Side-chain substitutions in a minibinder against a tail protein

The target was a tail protein, or possibly one domain of it, with this sequence: MEGEGIMAIEQIPLRAVPAQTVQVTLAGQPVTLYLRQLGGRQYLSASWAGQVLCDTVLMVNRSAILRVPYTGFIGDIAVNDTQGDEAPDYTGWGSRWQLLFNSEA

Its binding site combined exposed hydrophobic side chains and strand amides with polar, partly charged loops. The binder began as this helical design of 64 residues: DIEKNFPKFSKKEQKKIIKLYGIKLLGKSFSDKEIDKGFKKVEKKGKKLTLSTVLFRVLQAGND

In silico complex, binder last:
């Protein structure tokens, strides 16, 4: 049932609001995500098991966001613009822009 | 099914599958250059050559 053919990639549900804290379990790992918009740009902070995975990282289209594989965290997160190649704006979370997790990243 | 069989397809077929799922799941028509970069990234990291690992790396290659 989990995405026939693409079971390792999941979309992280977000609300279309300027700032949000999201608690999600990714590959069995409880992660806290904090997203906020400053100067028209979205920034991500993420933590897991008391560790900082990233702190105020600019969210650009397509780039892997979590670049700390040495933490023991399994997987990575990336933004996808379904309609172009632009950085995310808060009004488009859950529609134009997807936040994706890949447990096999 | 497609994940299990993906490594068994020829490179030409694998690229077609990546293009199809790029559109279907991500809304993107990936170029051959982006797809080639994605495959290279998977190979460099020693990751399994699965649809999900390649597709995710292809997505990331477009922002280089």
């Amino acid at each position: 049932m989990e995405g026939e053919g693409i079971m390792a990639i999941e979309q992280i549900p977000l609300r279309a609001v300027p700032a949000q804290t999201v608690q999600v379990t990714l590959a069995g790992q409880p992660v806290t995500l904090y997203l906020r918009q400053l100067g028209g740009r979205q920034y991500l902070s993420a933590s897991w098991a008391g560790q900082v995975l990233c702190d105020t990282v600019l969210m650009v289209n397509r780039s892997a966001i979590l670049r700390v594989p040495y933490t023991g965290f399994i997987g990575d997160i990336a933004v996808n613009d379904t309609q172009g190649d632009e950085a995310p704006d808060y009004t488009g979370w859950g529609s134009r822009w997807q936040l994706l997790f890949n447990s096999e990243a | 099914d497609i994940e299990k069989n993906f490594p068994k397809f020829s490179k030409k077929e694998q690229k077609k599958i990546i293009k199809l799922y790029g559109i279907k799941l991500l809304g993107k028509s990936f170029s051959d250059k982006e797809i080639d970069k994605g495959f290279k990234k998977v190979e460099k990291k020693g990751k399994k050559l699965t649809l999900s690992t390649v597709l995710f790396r292809v997505l990331q290659a477009g922002n280089d």

All structures and binding outcomes described here were computed, and no affinity measurement supports them.

In the starting model, binder Y21, L25 and L51 gathered around target I6. Along the binder's fourth helix, S52 and F56 met target I9 and N102, while L59 lay against target R62 and N80. Each candidate was made from the best design so far, called the parent, and compared with it. Substitutions were carried forward only when a candidate became the parent.

The first candidate combined L26K, K28R and G62N and scored far below the parent. Binder L26 had rested against target N80, and binder K28 had hydrogen-bonded to the backbone of target D81 and G84. No reliable complex emerged, but added positive charge near target R62 was a plausible liability.

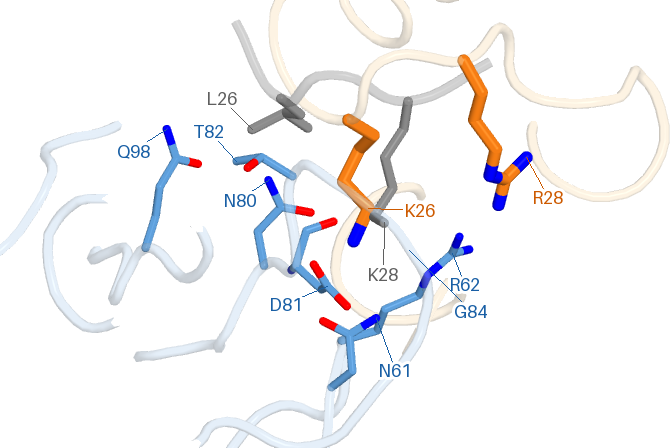
L26K and K28R are overlaid on the parent's pose near target R62, N80 and D81, with old side chains gray, new ones orange and target residues blue. These views use one predicted model apiece and draw its polar contacts as dashes; the text follows the consensus of the predictions, so the two can differ.

E3T with S52I was predicted to bind more weakly. Binder E3 had only grazed target I6, whereas S52 had touched target I9 and hydrogen-bonded to N102 and E104. Isoleucine lacks serine's hydroxyl and branches close to the backbone, which may have suited this spot poorly, although the new pose was too uncertain to tell.

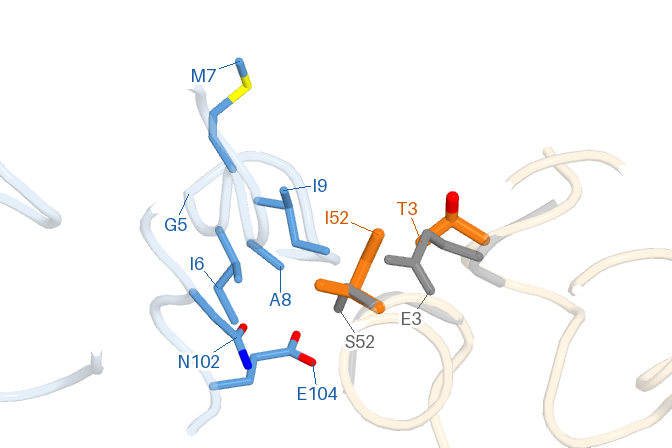
S52I and E3T are shown with target I6, I9, N102 and E104.

G27K and Q60L together scored far above the parent. Binder Q60 had hardly reached the target, but leucine settled against target R62, S63 and A64. Binder K27 also made fuller contact with target T82 than glycine had. Leucine can cover an alanine methyl group and the aliphatic stem of an arginine, so better burial probably contributed, though neither substitution was tested alone. This candidate became the parent.

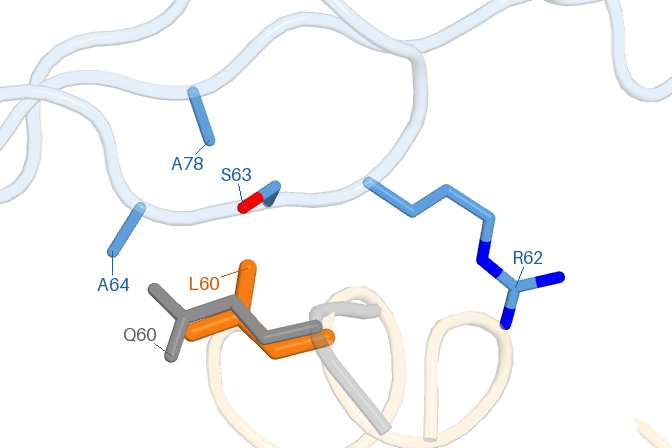
Q60L is shown beside target R62, S63 and A64.

The candidate carrying S52W and F56Y was expected to be a weaker binder. The tryptophan spread over target M7, A8, I9 and E104, and the tyrosine kept phenylalanine's contacts with target A78, N102 and A105. Binder L60 lost touch with target A64, but the contacts offered no clear explanation for the decline.

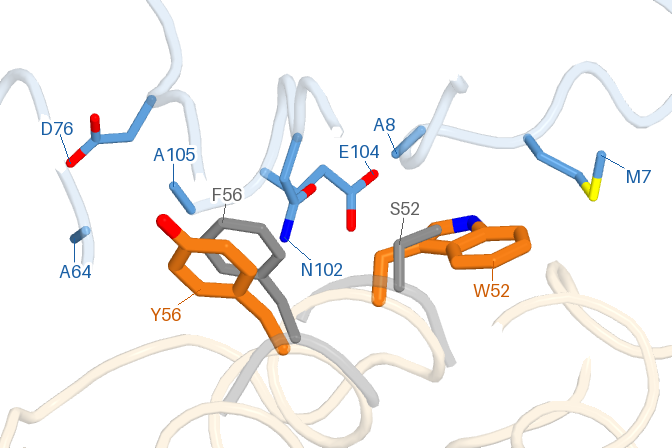
F56Y and S52W are shown with target M7, A8, N102 and E104.

With K24T and F30D, the design was predicted to bind far more weakly. Binder K24 and F30 had only skimmed target E4 and R62, respectively, yet the candidate could not be placed reliably. Exchanging an aromatic ring for a carboxylate may have disturbed the binder's own fold.

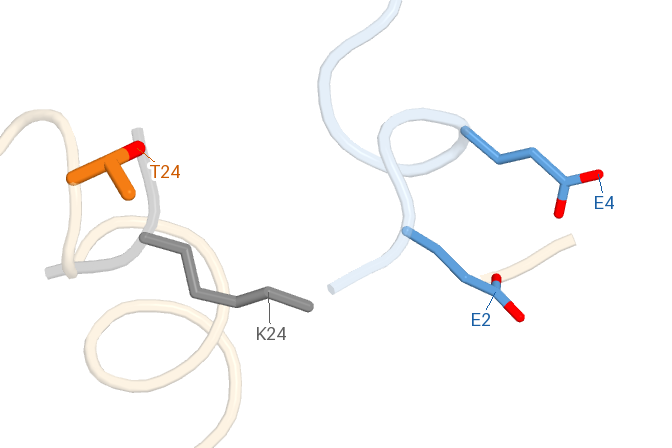
K24T is shown near target E2 and E4.

K24H paired with L55I scored below the parent. Binder H24 made no lasting target contact. Binder L55 had leaned on target I9, whereas isoleucine only brushed it and target M7, and binder S52 also lost its contact with I9. Moving the side-chain branch closer to the backbone seemed to loosen this hydrophobic patch.

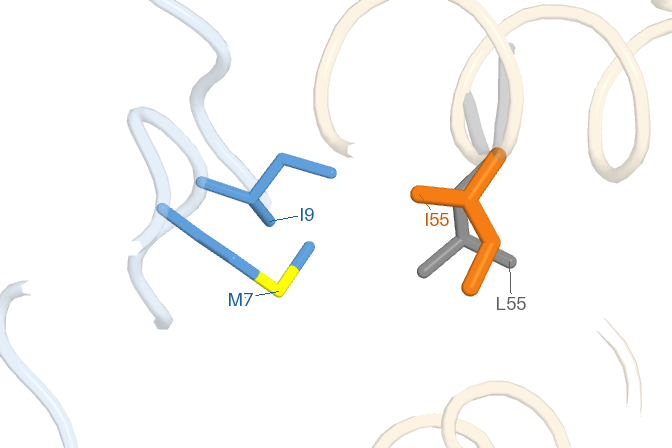
L55I is shown beside target M7 and I9.

At the amino terminus, D1S, I2L and E3N gave a candidate predicted to bind more tightly. Binder positions 1 and 2 remained peripheral, but N3 formed a hydrogen bond to target E104, against which binder T50 now also rested. Replacing a carboxylate with an amide donor near a glutamate was a reasonable source of the gain. All three substitutions passed into the new parent.

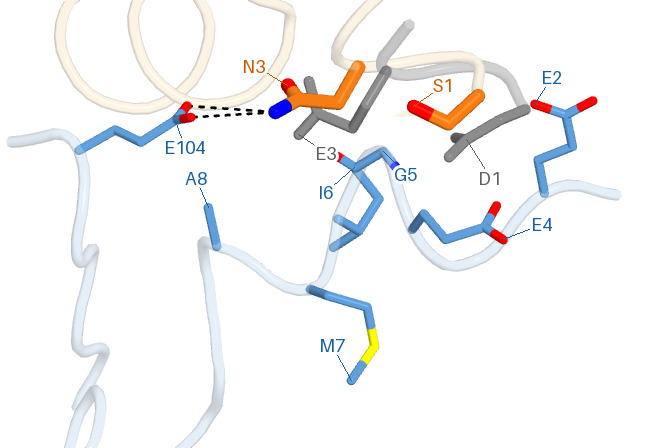
E3N and D1S are shown with target E4, I6 and E104.

I17L with F56M scored about level with the parent, which was retained. Binder position 17 stayed out of the interface. Methionine at 56 kept contact with target N102 and exchanged target A78 and A105 for I9 and L100, while backbone hydrogen bonds from binder S52 and V58 disappeared. A long, flexible hydrophobic side chain could apparently stand in for the ring.

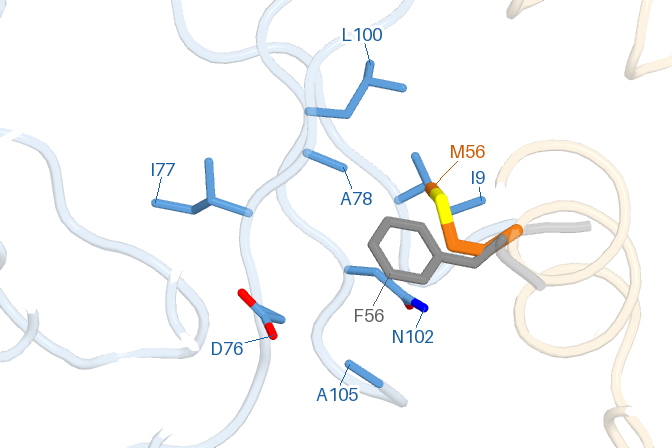
F56M is shown among target I9, A78, L100 and N102.

F56L and L59V made a design expected to be a far weaker binder. In the parent, binder F56 covered target A78, N102 and A105, and binder L59 spanned target R62 and N80. Both replacements were hydrophobic but smaller and may have left this surface underfilled; no dependable pose was available to confirm it.

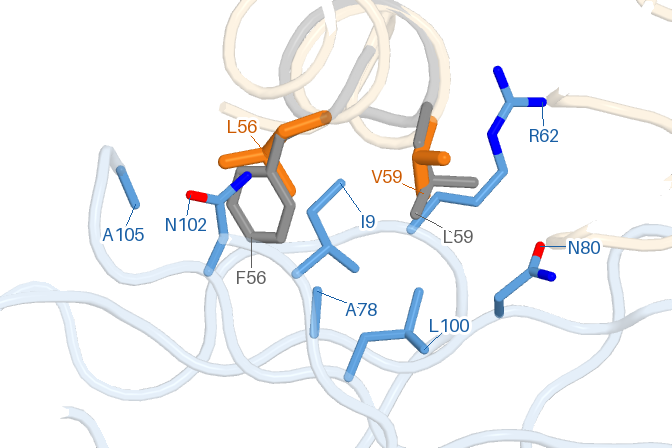
F56L and L59V are shown with target R62, A78, N80 and N102.

The combination of S52I and L60Q scored far below the parent. Binder S52 had fitted against target A8 and I9, and L60 against target R62 and S63. As with the earlier isoleucine at 52, the binding geometry became uncertain. Restoring glutamine at 60 probably also gave up leucine's coverage of the target loop.

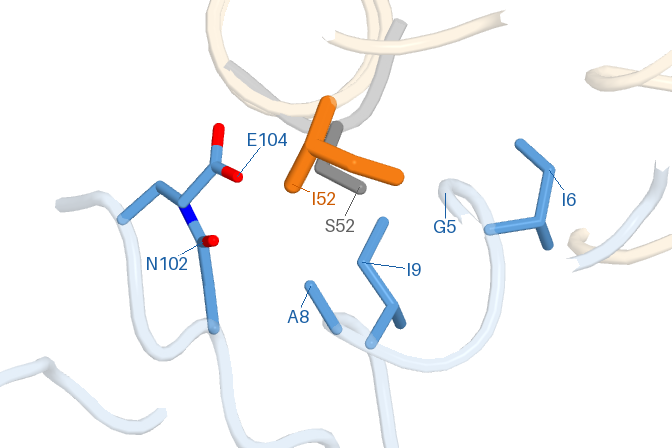
S52I is shown near target A8, I9, N102 and E104.

A candidate with S1Y, K24Y and F56T was predicted to bind much more weakly. Neither tyrosine engaged the target appreciably. Binder T56 hydrogen-bonded to target N102 but no longer reached A78 or A105, and binder S52 lost its backbone bond to N102. The new polar contact seemed a poor exchange for broad nonpolar coverage.

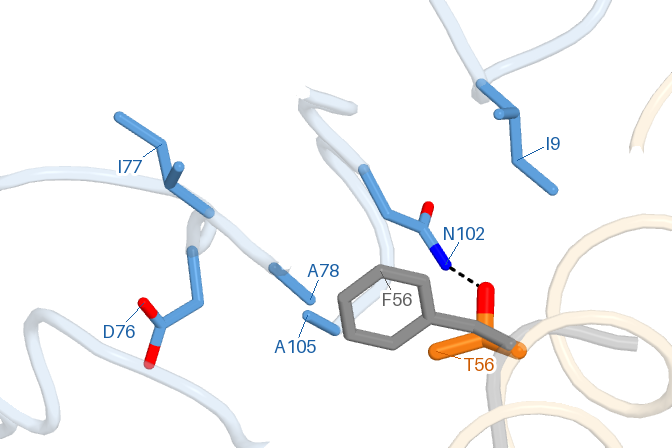
F56T is shown with target A78, N102 and A105.

K27N and K28I produced a design expected to be a stronger binder. Binder N27 kept the contact with target T82 and added a hydrogen bond to its backbone. Binder I28 gave up lysine's bonds to target D81 and G84 and only brushed R62 and N80. Binder L26 regained its fit against target N80, although V58 and L59 lost backbone bonds to target R62. The new bond, or less positive charge near that arginine, may have outweighed the losses. Both substitutions were carried forward.

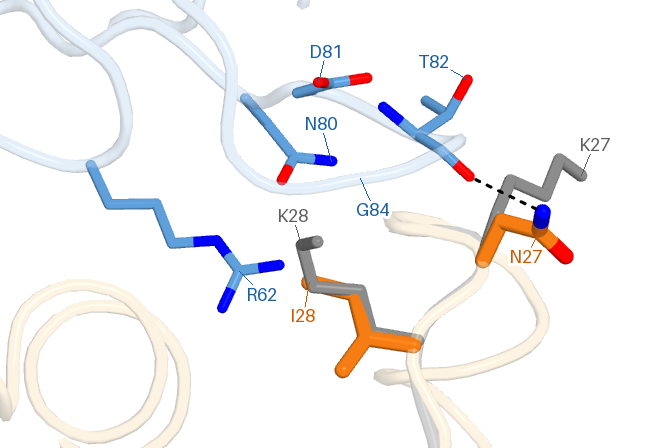
K28I and K27N are shown beside target R62, N80 and T82.

L25R together with F56I scored far below this parent. Binder L25 had lain against target M7 with its backbone bonded to target Q98, and F56 had reached from target I9 to A105. No convincing complex was found. A charge beside methionine and a shorter, branched residue at 56 could each have spoiled the hydrophobic fit.

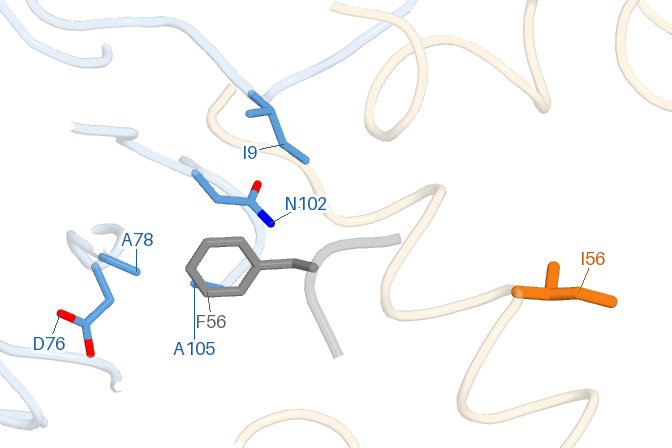
F56I is overlaid on the parent's pose near target I9, A78 and N102.

N3R with T53Y was predicted to bind far more weakly. Binder R3 formed a salt bridge with target E104 but lost asparagine's contacts with target I6 and M7, including a backbone-to-backbone hydrogen bond with I6. Binder position 53 shifted from target E104 to A105, while K47 lost its bond to target A105 and F56 left target I9. Charge pairing, even with another bridge from binder E34 to target R62, apparently could not replace the close fit.

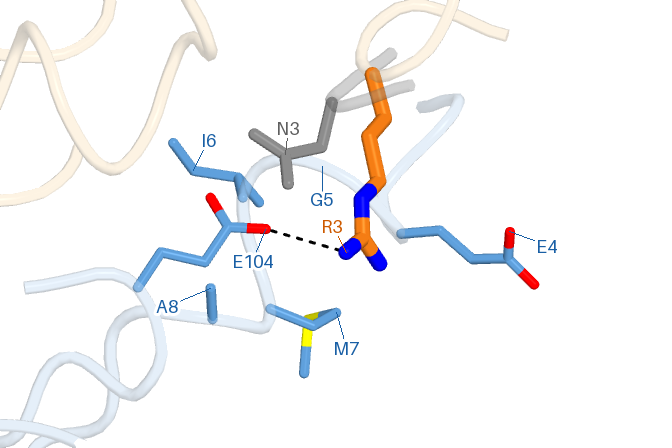
N3R is shown with target E4, G5, I6 and E104.

The L25K and L26E candidate was expected to be a much weaker binder. The two binder leucines had covered target M7 and N80, and without them the model settled on no trustworthy pose. Charged groups are costly to remove from water, which probably made them unsuitable here.

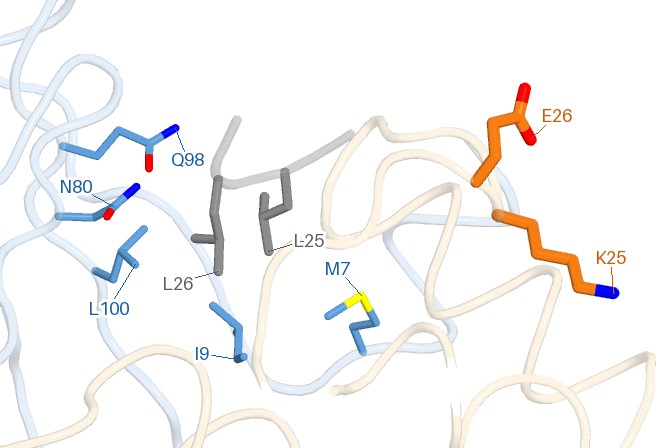
L26E and L25K are overlaid on the parent's pose near target M7, N80 and Q98.

Introducing L51M and L60Y gave a design that scored below the parent. Binder position 51 moved from target M7 to I6, and binder N3 lost its backbone bond to I6. Binder Y60 touched target S63 and A64 but abandoned R62. Either rearrangement could have accounted for the decline.

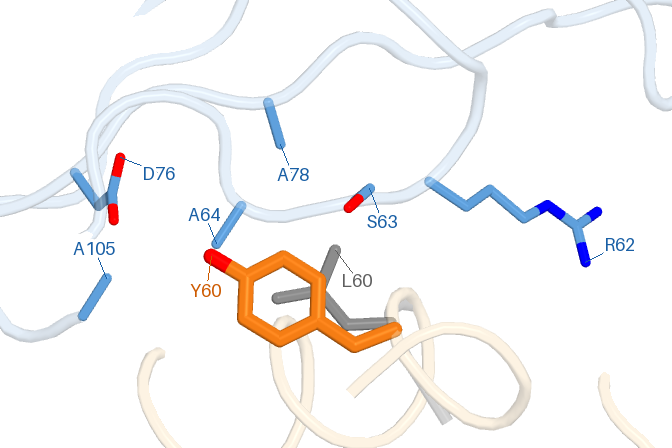
L60Y is shown beside target R62, S63 and A64.

L2W, F56M and L59E together were predicted to bind far more weakly. Binder L2 had contacted target I6, and L59 target R62 and N80; the new contacts could not be assigned reliably. Because M56 had been tolerated earlier, suspicion fell on the bulky tryptophan or the glutamate, despite the latter's potential to pair with arginine.

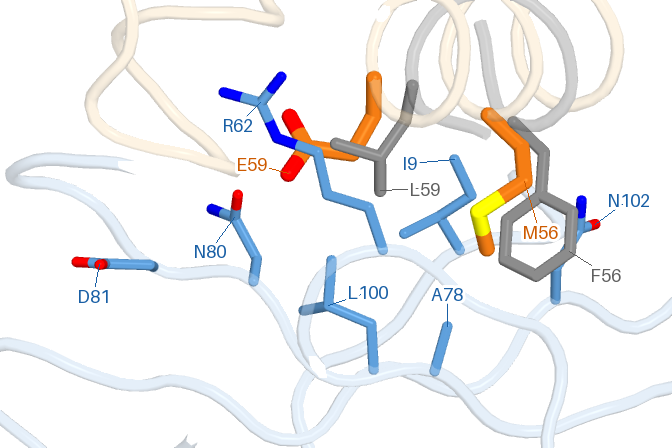
F56M and L59E are shown with target R62, N80, L100 and N102.

L55F with L59D scored far below the parent. Binder L55 had sat against target I9, and L59 against target R62 and N80. The candidate's placement was unresolved, but phenylalanine may have crowded the first site, while aspartate put a short, charged group where a nonpolar one had fitted.

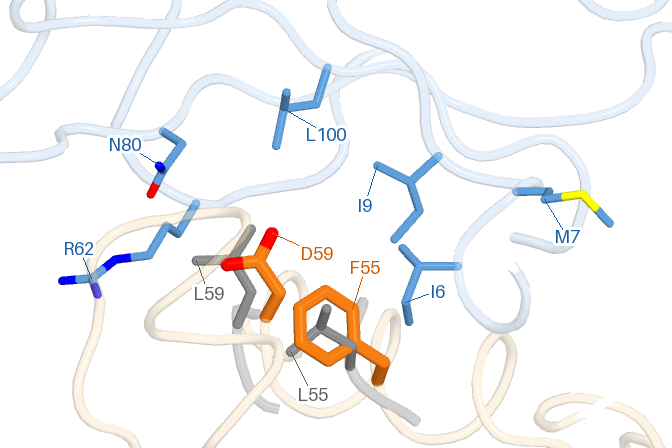
L59D and L55F are shown with target I9, R62 and N80.

With N27K and L59V, the design was expected to be a far weaker binder. Binder K27 still touched target T82 but lacked the hydrogen bond. Binder V59 gained a backbone bond to target R62 yet fell short of N80, and binder N3 slipped away from target I6 and M7. The result was consistent with a need for leucine's reach, although the two substitutions could not be separated.

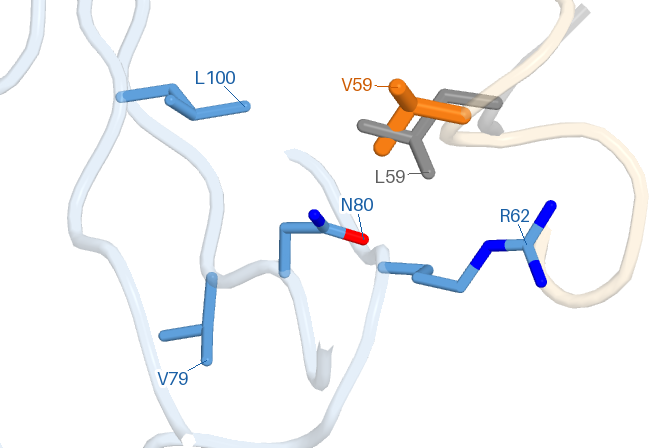
L59V is shown near target R62 and N80.

The best design overall was the parent formed by K27N and K28I. It differed from the start by D1S, I2L, E3N, G27N, K28I and Q60L, had a confidently modelled interface, and was predicted to bind far more tightly than the starting design. Its sequence was: SLNKNFPKFSKKEQKKIIKLYGIKLLNISFSDKEIDKGFKKVEKKGKKLTLSTVLFRVLLAGND

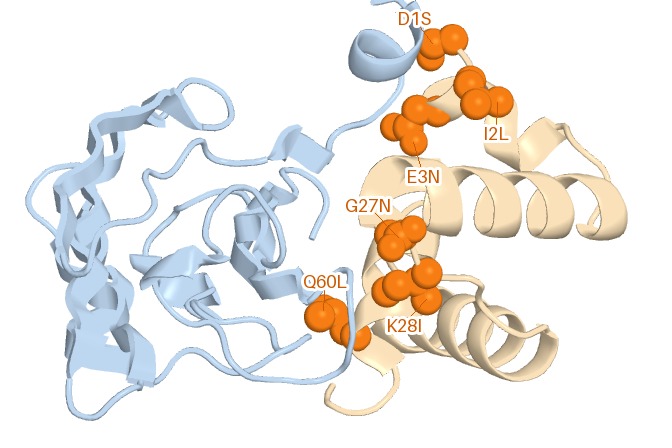
The final complex is shown with the target pale blue, the binder pale orange and side chains that differ from the start as orange spheres.

The predictions favored a hydrophobic face on the binder's fourth helix: L51 against target M7, L55 against I9, L59 across R62 and N80, and L60 along R62 and S63. Binder position 56 suited phenylalanine, or comparably methionine, near target I9 and N102, and serine remained the preferred residue at 52. Binder L25 and L26 extended the nonpolar surface over target M7 and N80. At the edges, the models favored neutral hydrogen-bonding side chains, with binder N3 addressing target E104 and binder N27 the backbone of target T82.

Predicted binding weakened in candidates with charges at binder positions 25, 26 or 59, smaller branched residues at 56 or 59, or larger residues at 52. Since these substitutions always came with others, the recurring patterns were better evidence than any single result. Taken together, they favored close nonpolar fit bordered by well-placed amides over added bulk or extra salt bridges.